Side-chain substitutions in a minibinder against a cyclophilin-like protein

The target was a cyclophilin-like domain-containing protein from Bacteroidota, possibly a single domain of it.

Target sequence: MEQNIIRLTVNGDKTFTATLADNRSARTLKEQLAKGDITVRMEDYGGMEKVGPLDTALPRCDERIETAPGDLILYQGRYFVIYYAANVWSLTRLGKIDNVDGSGLKSALGEGIVTVTLSLAH

Starting minibinder: SKKAKKLVKQVKQYVKQIKKLLKKLLNGNKDPYFLDRLENYMENLEETLEKLKEAMEDSKSNKKLYRIAKYEYKKAKKFLKVAKKIYKAAQ

Predicted structure:
């Protein structure tokens, strides 16, 4: 069974599902989630993304990409990033949040510090 | 030209975001992700300005758009020079 869906829970309340990318970085993330949920304390940078450090680094698959709202990104193997706007940078794609627009996502994440829990979807 | 209008909008957005990040830098934020992100914004603005300059040449027949694009190009290019100096001084 190919199950490439994860769940993001914001501040223990609002939830989203996301579809993982098909690469080594995303597969390693899925393997880590099978061992337990991952919680990331995230801050806003410039009103365009939320960023937080991972306790355990992931392998990098960096490409020059243009992000879109809902993109889940790994920066330099150690920062988990949720984009709600476009940017061009050398980044690793982890996945994308399902069925969301930028304003809805930005509203749900807010401007302040949030705690995001990543878990396997059931 | 649709391309030139899009690039003007992108330039304005990058300038706005760089201003916000420069304010945080001047207030003492030197987190490594933040510094890398600010440099990334400045590089993207520079690339976007190069594309805008090219698109302006292709859009000269639209005099109103050309004048707007030229104004925004010059303003943002001047801003970028200042932004780079601030960033370098804070290193």
């Amino acid at each position: 069974m190919e199950q490439n869906i994860i769940r993001l829970t914001v501040n223990g309340d609002k939830t989203f599902t996301a579809t993982l990318a098909d690469n080594r970085s995303a597969r390693t993330l899925k393997e880590q989630l099978a061992k337990g949920d991952i919680t990331v304390r995230m801050e806003d940078y410039g009103g365009m993304e939320k960023v937080g450090p991972l306790d355990t680094a992931l392998p990098r698959c960096d490409e020059r990409i243009e992000t879109a709202p809902g993109d889940l990104i790994l920066y330099q193997g150690r920062y988990f990033v949720i984009y709600y706007a476009a940017n061009v940078w050398s980044l690793t794609r982890l996945g994308k949040i399902d069925n969301v627009d930028g304003s809805g996502l930005k509203s749900a994440l807010g401007e302040g510090i949030v705690t995001v829990t990543l878990s396997l979807a059931h | 030209s649709k391309k030139a209008k899009k690039l003007v909008k992108q330039v304005k957005q990058y300038v706005k975001q760089i201003k916000k990040l420069l304010k945080k830098l001047l207030n003492g934020n030197k987190d490594p992700y933040f510094l890398d992100r600010l440099e990334n914004y400045m590089e993207n603005l520079e690339e976007t300005l190069e594309k805008l300059k090219e698109a302006m040449e292709d859009s000269k027949s639209n005099k109103k758009l050309y004048r707007i694009a030229k104004y925004e190009y010059k303003k943002a290019k001047k801003f970028l020079k200042v932004a780079k100096k601030i960033y370098k001084a804070a290193q």

Every structure and outcome here reflects a computer model's view of the interface, not a laboratory measurement.

The first trial made the substitutions Tyr33Trp/Asn40Trp in the second helix of the starting binder, our initial parent sequence. Tyr33 lay among the target's Tyr45, Val51, Tyr75, Tyr79 and Trp89 and hydrogen-bonded to Glu49, while Asn40 bonded to target Asn87 and the Val88 backbone. Compared with the parent sequence, the pair produced far looser predicted binding. The variant could not be placed reliably on the target. One or both tryptophans may have been too bulky.

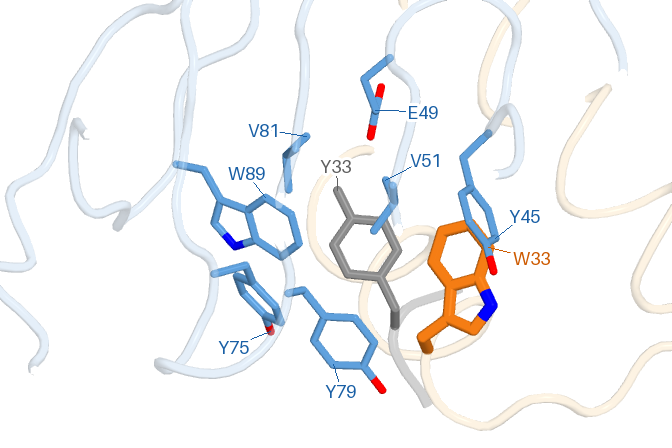
Tyr33Trp, overlaid on the earlier design's pose, with the old side chain gray, the new one orange, and target residues including Glu49, Tyr75 and Trp89 blue. Dashes in these pictures mark polar contacts in a single prediction; the text counts only contacts that most of the models share.

The second trial, again from the start, was Tyr41Ser, at a second-helix tyrosine that rested against target Met48. Predicted affinity went up sharply, and this became the parent sequence. The serine made no lasting contact, and binder Gln17 lost its hydrogen bond to the target's Gly46 backbone, so the contacts don't explain the gain. Perhaps the ring had crowded the interface.

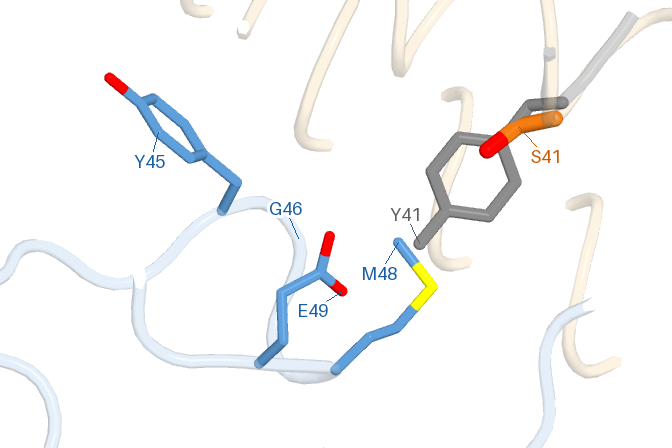
Tyr41Ser beside target Tyr45, Gly46, Met48 and Glu49.

Next came Gln17Trp/Arg37Lys. Gln17, in the first helix, touched target Met48. Arg37, in the second, formed a salt bridge with target Glu49, bonded to Asn87 and leaned on Trp89. In the modelled complex, the variant bound about as favorably as the parent sequence, which was retained. The tryptophan covered target Gly47, Met48 and Ala85, while the lysine kept the salt bridge and bonded to target Tyr83. Preserving the positive charge probably made that exchange tolerable.

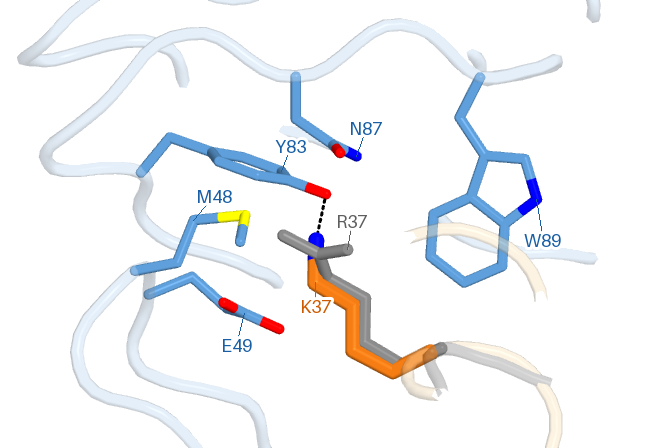
Arg37Lys with target Met48, Glu49, Tyr83, Asn87 and Trp89.

The fourth trial, Lys20Glu/Arg37His, changed the same arginine along with a first-helix lysine that touched target Gly46, near the like charge of target Lys106. With both included, the binder was predicted to fall far short of the parent sequence. The glutamate still touched Gly46, and the histidine hydrogen-bonded to target Glu49 and Asn87, but the salt bridge was gone. Histidine is mostly uncharged, a likely cause, though the glutamate may have contributed.

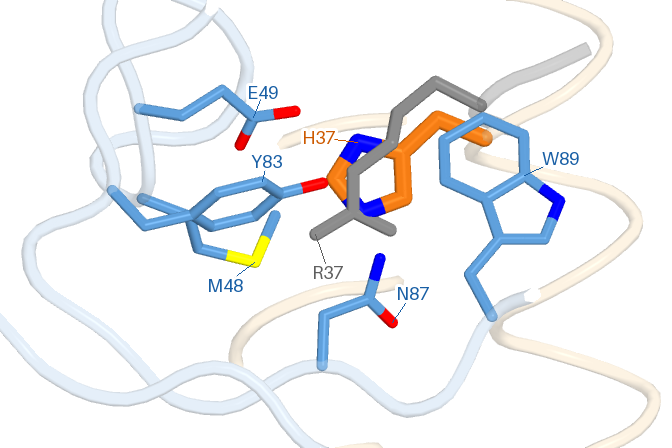
Arg37His near target Glu49, Asn87 and Trp89.

The fifth trial was Gln10Arg/Phe34Val. Gln10, in the first helix, had no regular partner, and Phe34, in the second, lay against target Tyr45. Predicted affinity improved, and both substitutions were carried forward. Arg10 formed a salt bridge with target Glu66, the valine still reached Tyr45, and binder Tyr14 now met target Met48 and Asn87. The new charge pair is an appealing explanation, but the smaller side chain at 34 could also have helped the helices settle.

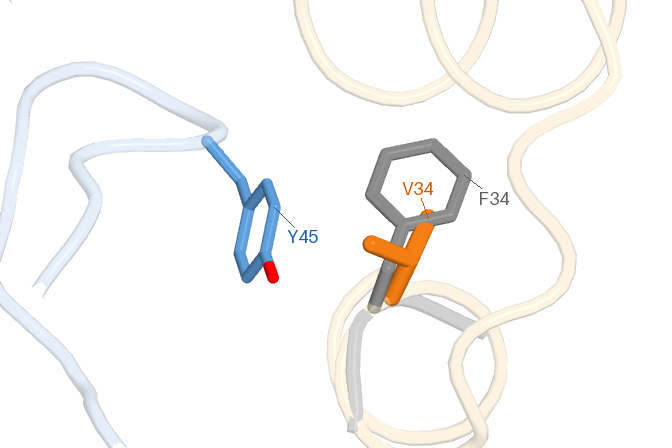
Phe34Val next to target Tyr45.

In the sixth trial, Asp31Phe/Asn44Val, both outgoing residues made hydrogen bonds: Asp31, in the binder's loop, to target Tyr45 and Tyr79, and Asn44, in the second helix, to target Asn87 and the Val88 backbone. The substitutions enhanced predicted affinity and joined the parent sequence. Phe31 nestled against both tyrosines, Val44 only grazed its neighbors, and binder Tyr14 gained a bond to the target's Ala86 backbone. Exposed hydrogen bonds compete with water, so covering aromatic surface may have been worth more, although neither change was tested alone.

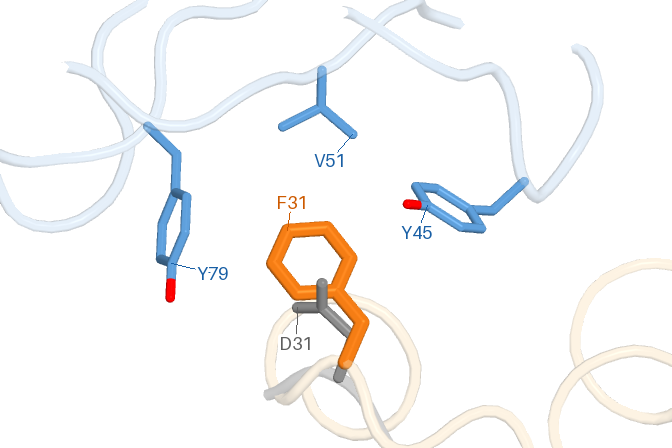
Asp31Phe with target Tyr45, Val51 and Tyr79.

The seventh trial was Gln17Tyr/Tyr33Leu. By now Gln17 lay over target Gly46 and Met48, while Tyr33 bonded to target Glu49 and touched Val51, Tyr75 and Trp89. Relative to the parent sequence, this gave much looser computed binding. The leucine contacted target Tyr45, Tyr75 and Tyr79 but left Glu49, Val51 and Trp89. Binder Tyr17 made its own bond to Glu49, which apparently could not make up for the loss at position 33.

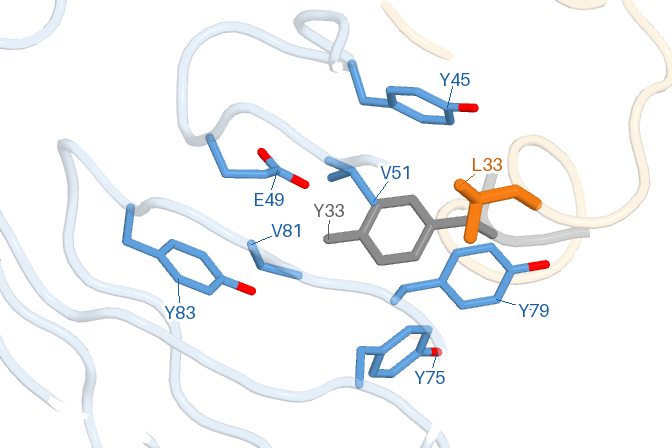
Tyr33Leu among target Tyr45, Glu49, Val51, Tyr75 and Tyr79.

The eighth trial, Tyr14Phe, removed just a hydroxyl group from the first helix. Tyr14 rested on target Met48 and hydrogen-bonded to Asn87 and the Ala86 backbone. Predicted affinity held roughly steady, and the parent sequence kept its tyrosine. Phenylalanine preserved the Met48 contact without the hydrogen bonds, which suggests that those bonds added little.

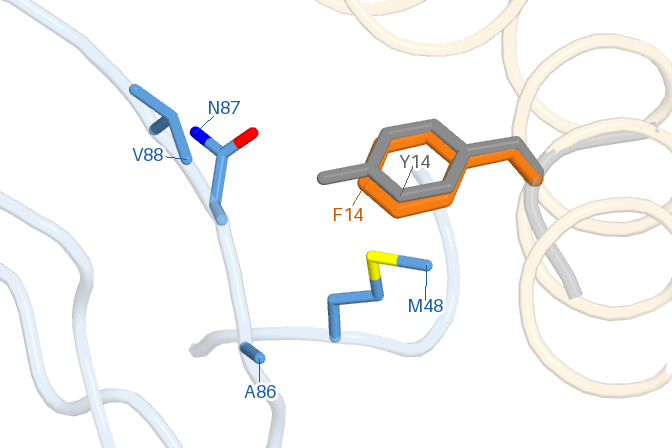
Tyr14Phe with target Met48, Ala86, Asn87 and Val88.

The ninth trial, Tyr14Thr/Asn29Ile, replaced that same tyrosine and a loop asparagine that only brushed target Tyr45. In the model, this variant bound less favorably than the parent sequence. The isoleucine stayed just as peripheral, while the threonine lost the hydrogen bonds and scarcely reached target Met48. Given the phenylalanine result, the missing ring was the likelier cost.

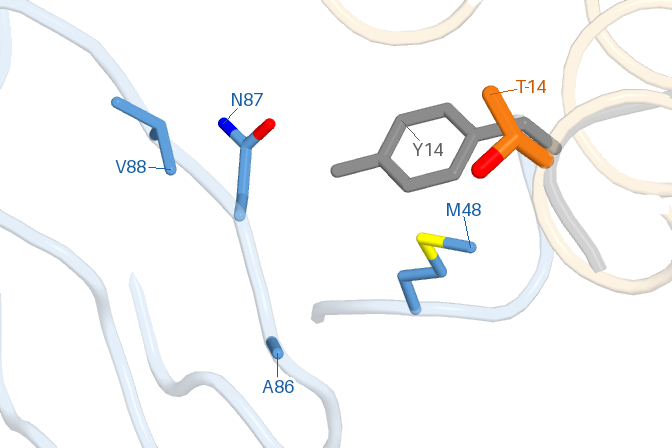
Tyr14Thr near target Met48, Ala86 and Asn87.

The tenth trial, Tyr14Leu/Val34Arg, changed the tyrosine on target Met48 and the valine on target Tyr45. Carrying both, the binder was expected to underperform the parent sequence by a wide margin. Arg34 still lay against Tyr45, but Leu14 had no consistent contact, and binder Arg10 lost its salt bridge to target Glu66. Leucine may have lacked the ring's reach, although the new charge at 34 could share the blame.

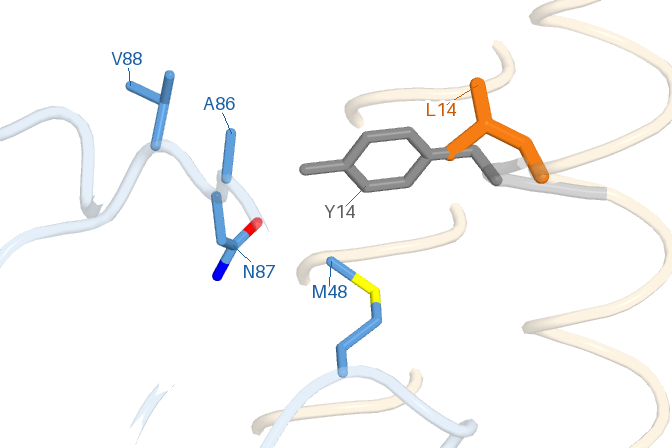
Tyr14Leu shown with target Met48, Ala86 and Asn87.

The eleventh trial was Leu21Tyr/Arg37Met. Leu21, in the first helix, sat against target Tyr45 and Gly46, and Arg37 held the salt bridge to target Glu49. Predicted affinity worsened greatly. The methionine touched only target Trp89, and although Tyr21 bonded to Glu49, binder Tyr14 came away from target Met48. As with histidine, the result pointed to a need for positive charge at 37, with the larger residue at 21 a possible further burden.

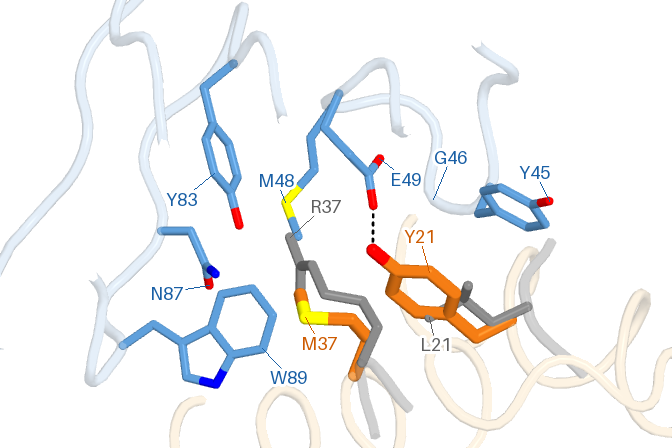
Leu21Tyr/Arg37Met with target Tyr45, Gly46, Met48, Glu49 and Trp89.

The twelfth trial, Tyr14Arg/Gln17His, altered two first-helix residues that both touched target Met48. The substitutions reduced predicted affinity. The new side chains reproduced the old contacts, hydrogen bonds included, but the salt bridges from binder Arg10 to target Glu66 and from binder Glu47 to target Arg64 disappeared. The binder may have shifted enough to loosen those pairs.

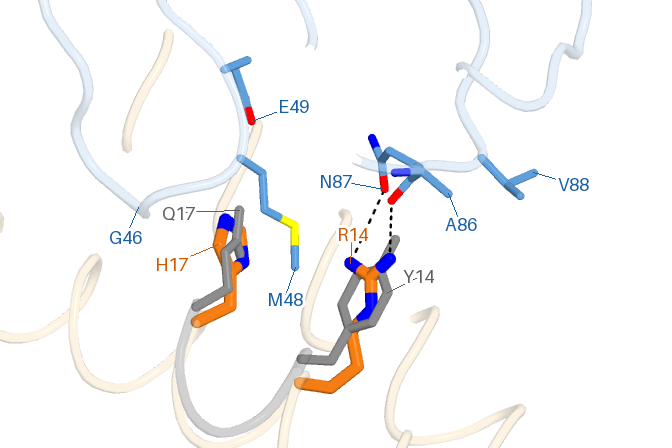
Tyr14Arg/Gln17His with target Gly46, Met48, Ala86 and Asn87.

The thirteenth trial was Asn29Tyr/Asp36Val. Asn29 skimmed target Tyr45, while Asp36, in the second helix, hydrogen-bonded to target Tyr75 and lay against both it and Trp89. The pair gave looser predicted binding than the parent sequence. Tyr29 found no stable partner, and the valine touched both rings but could not accept a hydrogen bond. Losing that bond was the most evident candidate for the decline.

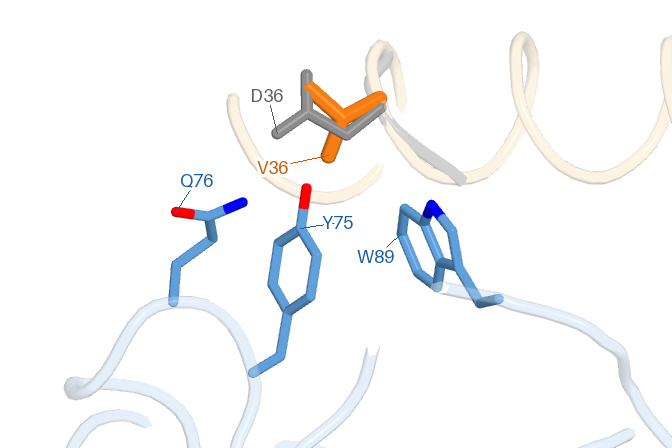
Asp36Val beside target Tyr75, Gln76 and Trp89.

The fourteenth trial, Arg10His/Asp36Ile, replaced the binder's partners for target Glu66 and Tyr75. Computed affinity went down steeply. The histidine made no persistent contact, and the isoleucine, like valine, stayed against target Tyr75 and Trp89 without bonding. Giving up the salt bridge and the hydrogen bond together probably compounded the damage.

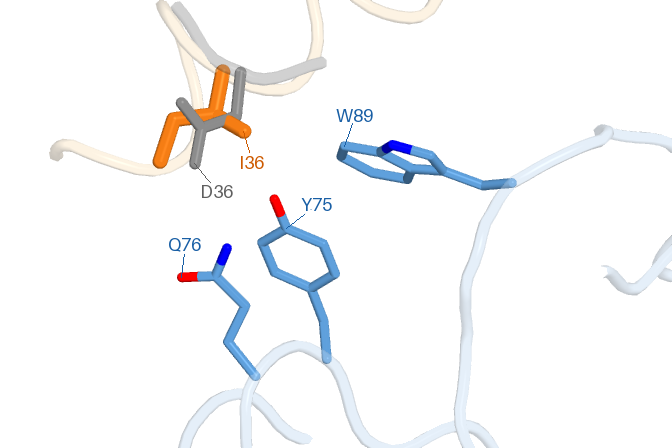
Asp36Ile with target Tyr75, Gln76 and Trp89.

The fifteenth trial, Gln17Phe/Asp36Trp, put aromatic rings where the glutamine met target Gly46 and Met48 and the aspartate met target Tyr75 and Trp89. The modelled variant bound far less favorably than the parent sequence. Phe17 kept the glutamine's contacts, and Trp36 extended to target Tyr79, but the bond to Tyr75 was lost and binder Leu21 lifted off target Tyr45 and Gly46. Extra bulk seemed a poor replacement for a well-placed polar group.

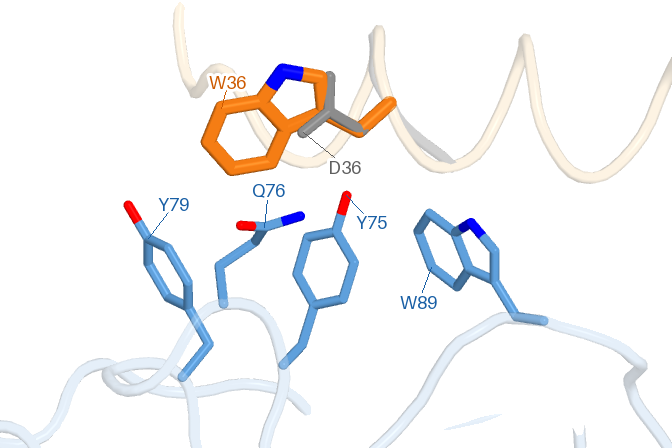
Asp36Trp among target Tyr75, Gln76, Tyr79 and Trp89.

The sixteenth trial was Tyr33Met alone, at the tyrosine that bonded to target Glu49 amid Val51, Tyr75 and Trp89. With it, the binder was predicted to trail far behind the parent sequence. Methionine touched target Tyr45, Val51 and Tyr79 but abandoned Glu49, Tyr75 and Trp89, and binder Phe31 slipped off Tyr79. This single substitution isolated position 33, and suggested that the site suits a ring of tyrosine's size tipped with a hydroxyl.

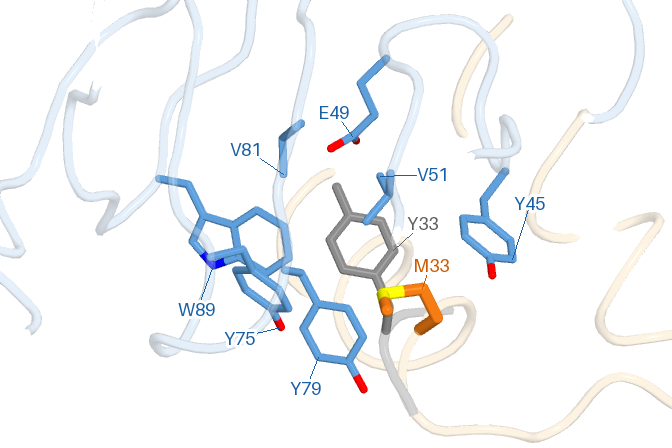
Tyr33Met among target Tyr45, Glu49, Val51, Tyr75, Tyr79 and Trp89.

The seventeenth trial, Gln17Met/Asp36Ile, revisited the glutamine over target Gly46 and Met48 and the aspartate bonded to target Tyr75. Predicted affinity worsened markedly. The methionine kept the glutamine's contacts, while the isoleucine again lacked the hydrogen bond. Asp36 was never changed alone, but losses alongside different companion substitutions implied that it mattered.

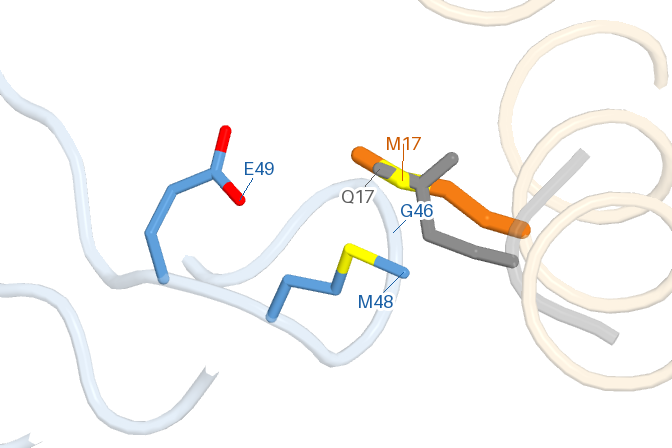
Gln17Met beside target Gly46, Met48 and Glu49.

The eighteenth trial, Lys20Tyr, replaced the lysine that touched target Gly46 close to the positive charge of target Lys106. The substitution reduced predicted affinity. The tyrosine spread over target Asp44, Tyr45 and Gly46 and bonded to the Asp44 backbone. However, binder Phe31 and Val34 lost touch with Tyr45, and binder Leu21 with Gly46, so the new contacts seem to have displaced more useful ones.

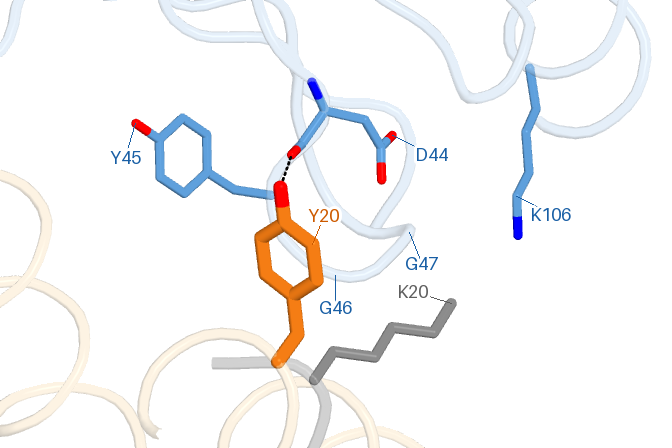
Lys20Tyr with target Asp44, Tyr45, Gly46, Gly47 and Lys106.

The best design overall was therefore the one from the sixth trial. It carried Gln10Arg/Asp31Phe/Phe34Val/Tyr41Ser/Asn44Val, had a confidently modelled interface, and was predicted to bind far better than the start.

Final sequence: SKKAKKLVKRVKQYVKQIKKLLKKLLNGNKFPYVLDRLENSMEVLEETLEKLKEAMEDSKSNKKLYRIAKYEYKKAKKFLKVAKKIYKAAQ

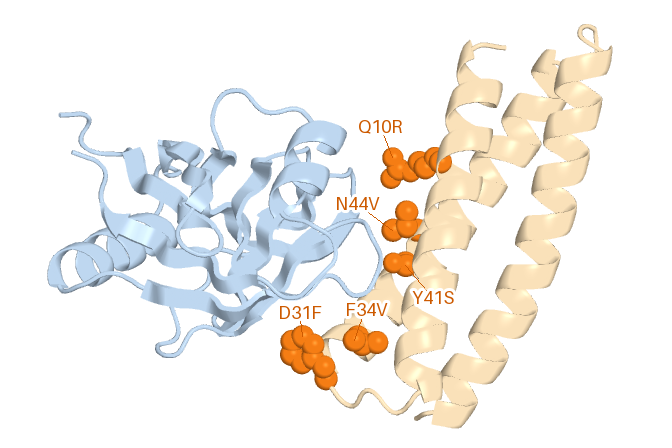
The whole final complex, with the target pale blue, the binder pale orange, and side chains that differ from the start as orange spheres.

So what does this target want from a binder? At the center, the predictions favored polar groups precisely placed among the target's aromatic rings: a tyrosine at binder position 33 bonding to target Glu49, a positive charge at 37 pairing with that same glutamate, and an aspartate at 36 bonding to target Tyr75. Arginine served at 37, and lysine appeared tolerable. Binder Asn40, against target Asn87 and Val88, and binder Glu47, paired with target Arg64, also belonged to the interface, though neither was tested alone.

Around that center, the predictions favored an aromatic ring at binder position 14 against target Met48, with the hydroxyl optional, and a small serine over tyrosine at 41. They also favored arginine at 10 facing target Glu66 and phenylalanine at 31 against target Tyr45 and Tyr79, though these shared their credit with the valines at 34 and 44.

The changes to avoid, by the same predictions, were replacing the tyrosine at 33, removing the charge at 37, making 36 hydrophobic, losing the ring at 14, and putting a tyrosine at 20, where added contact came at the expense of the binder's existing fit around target Tyr45.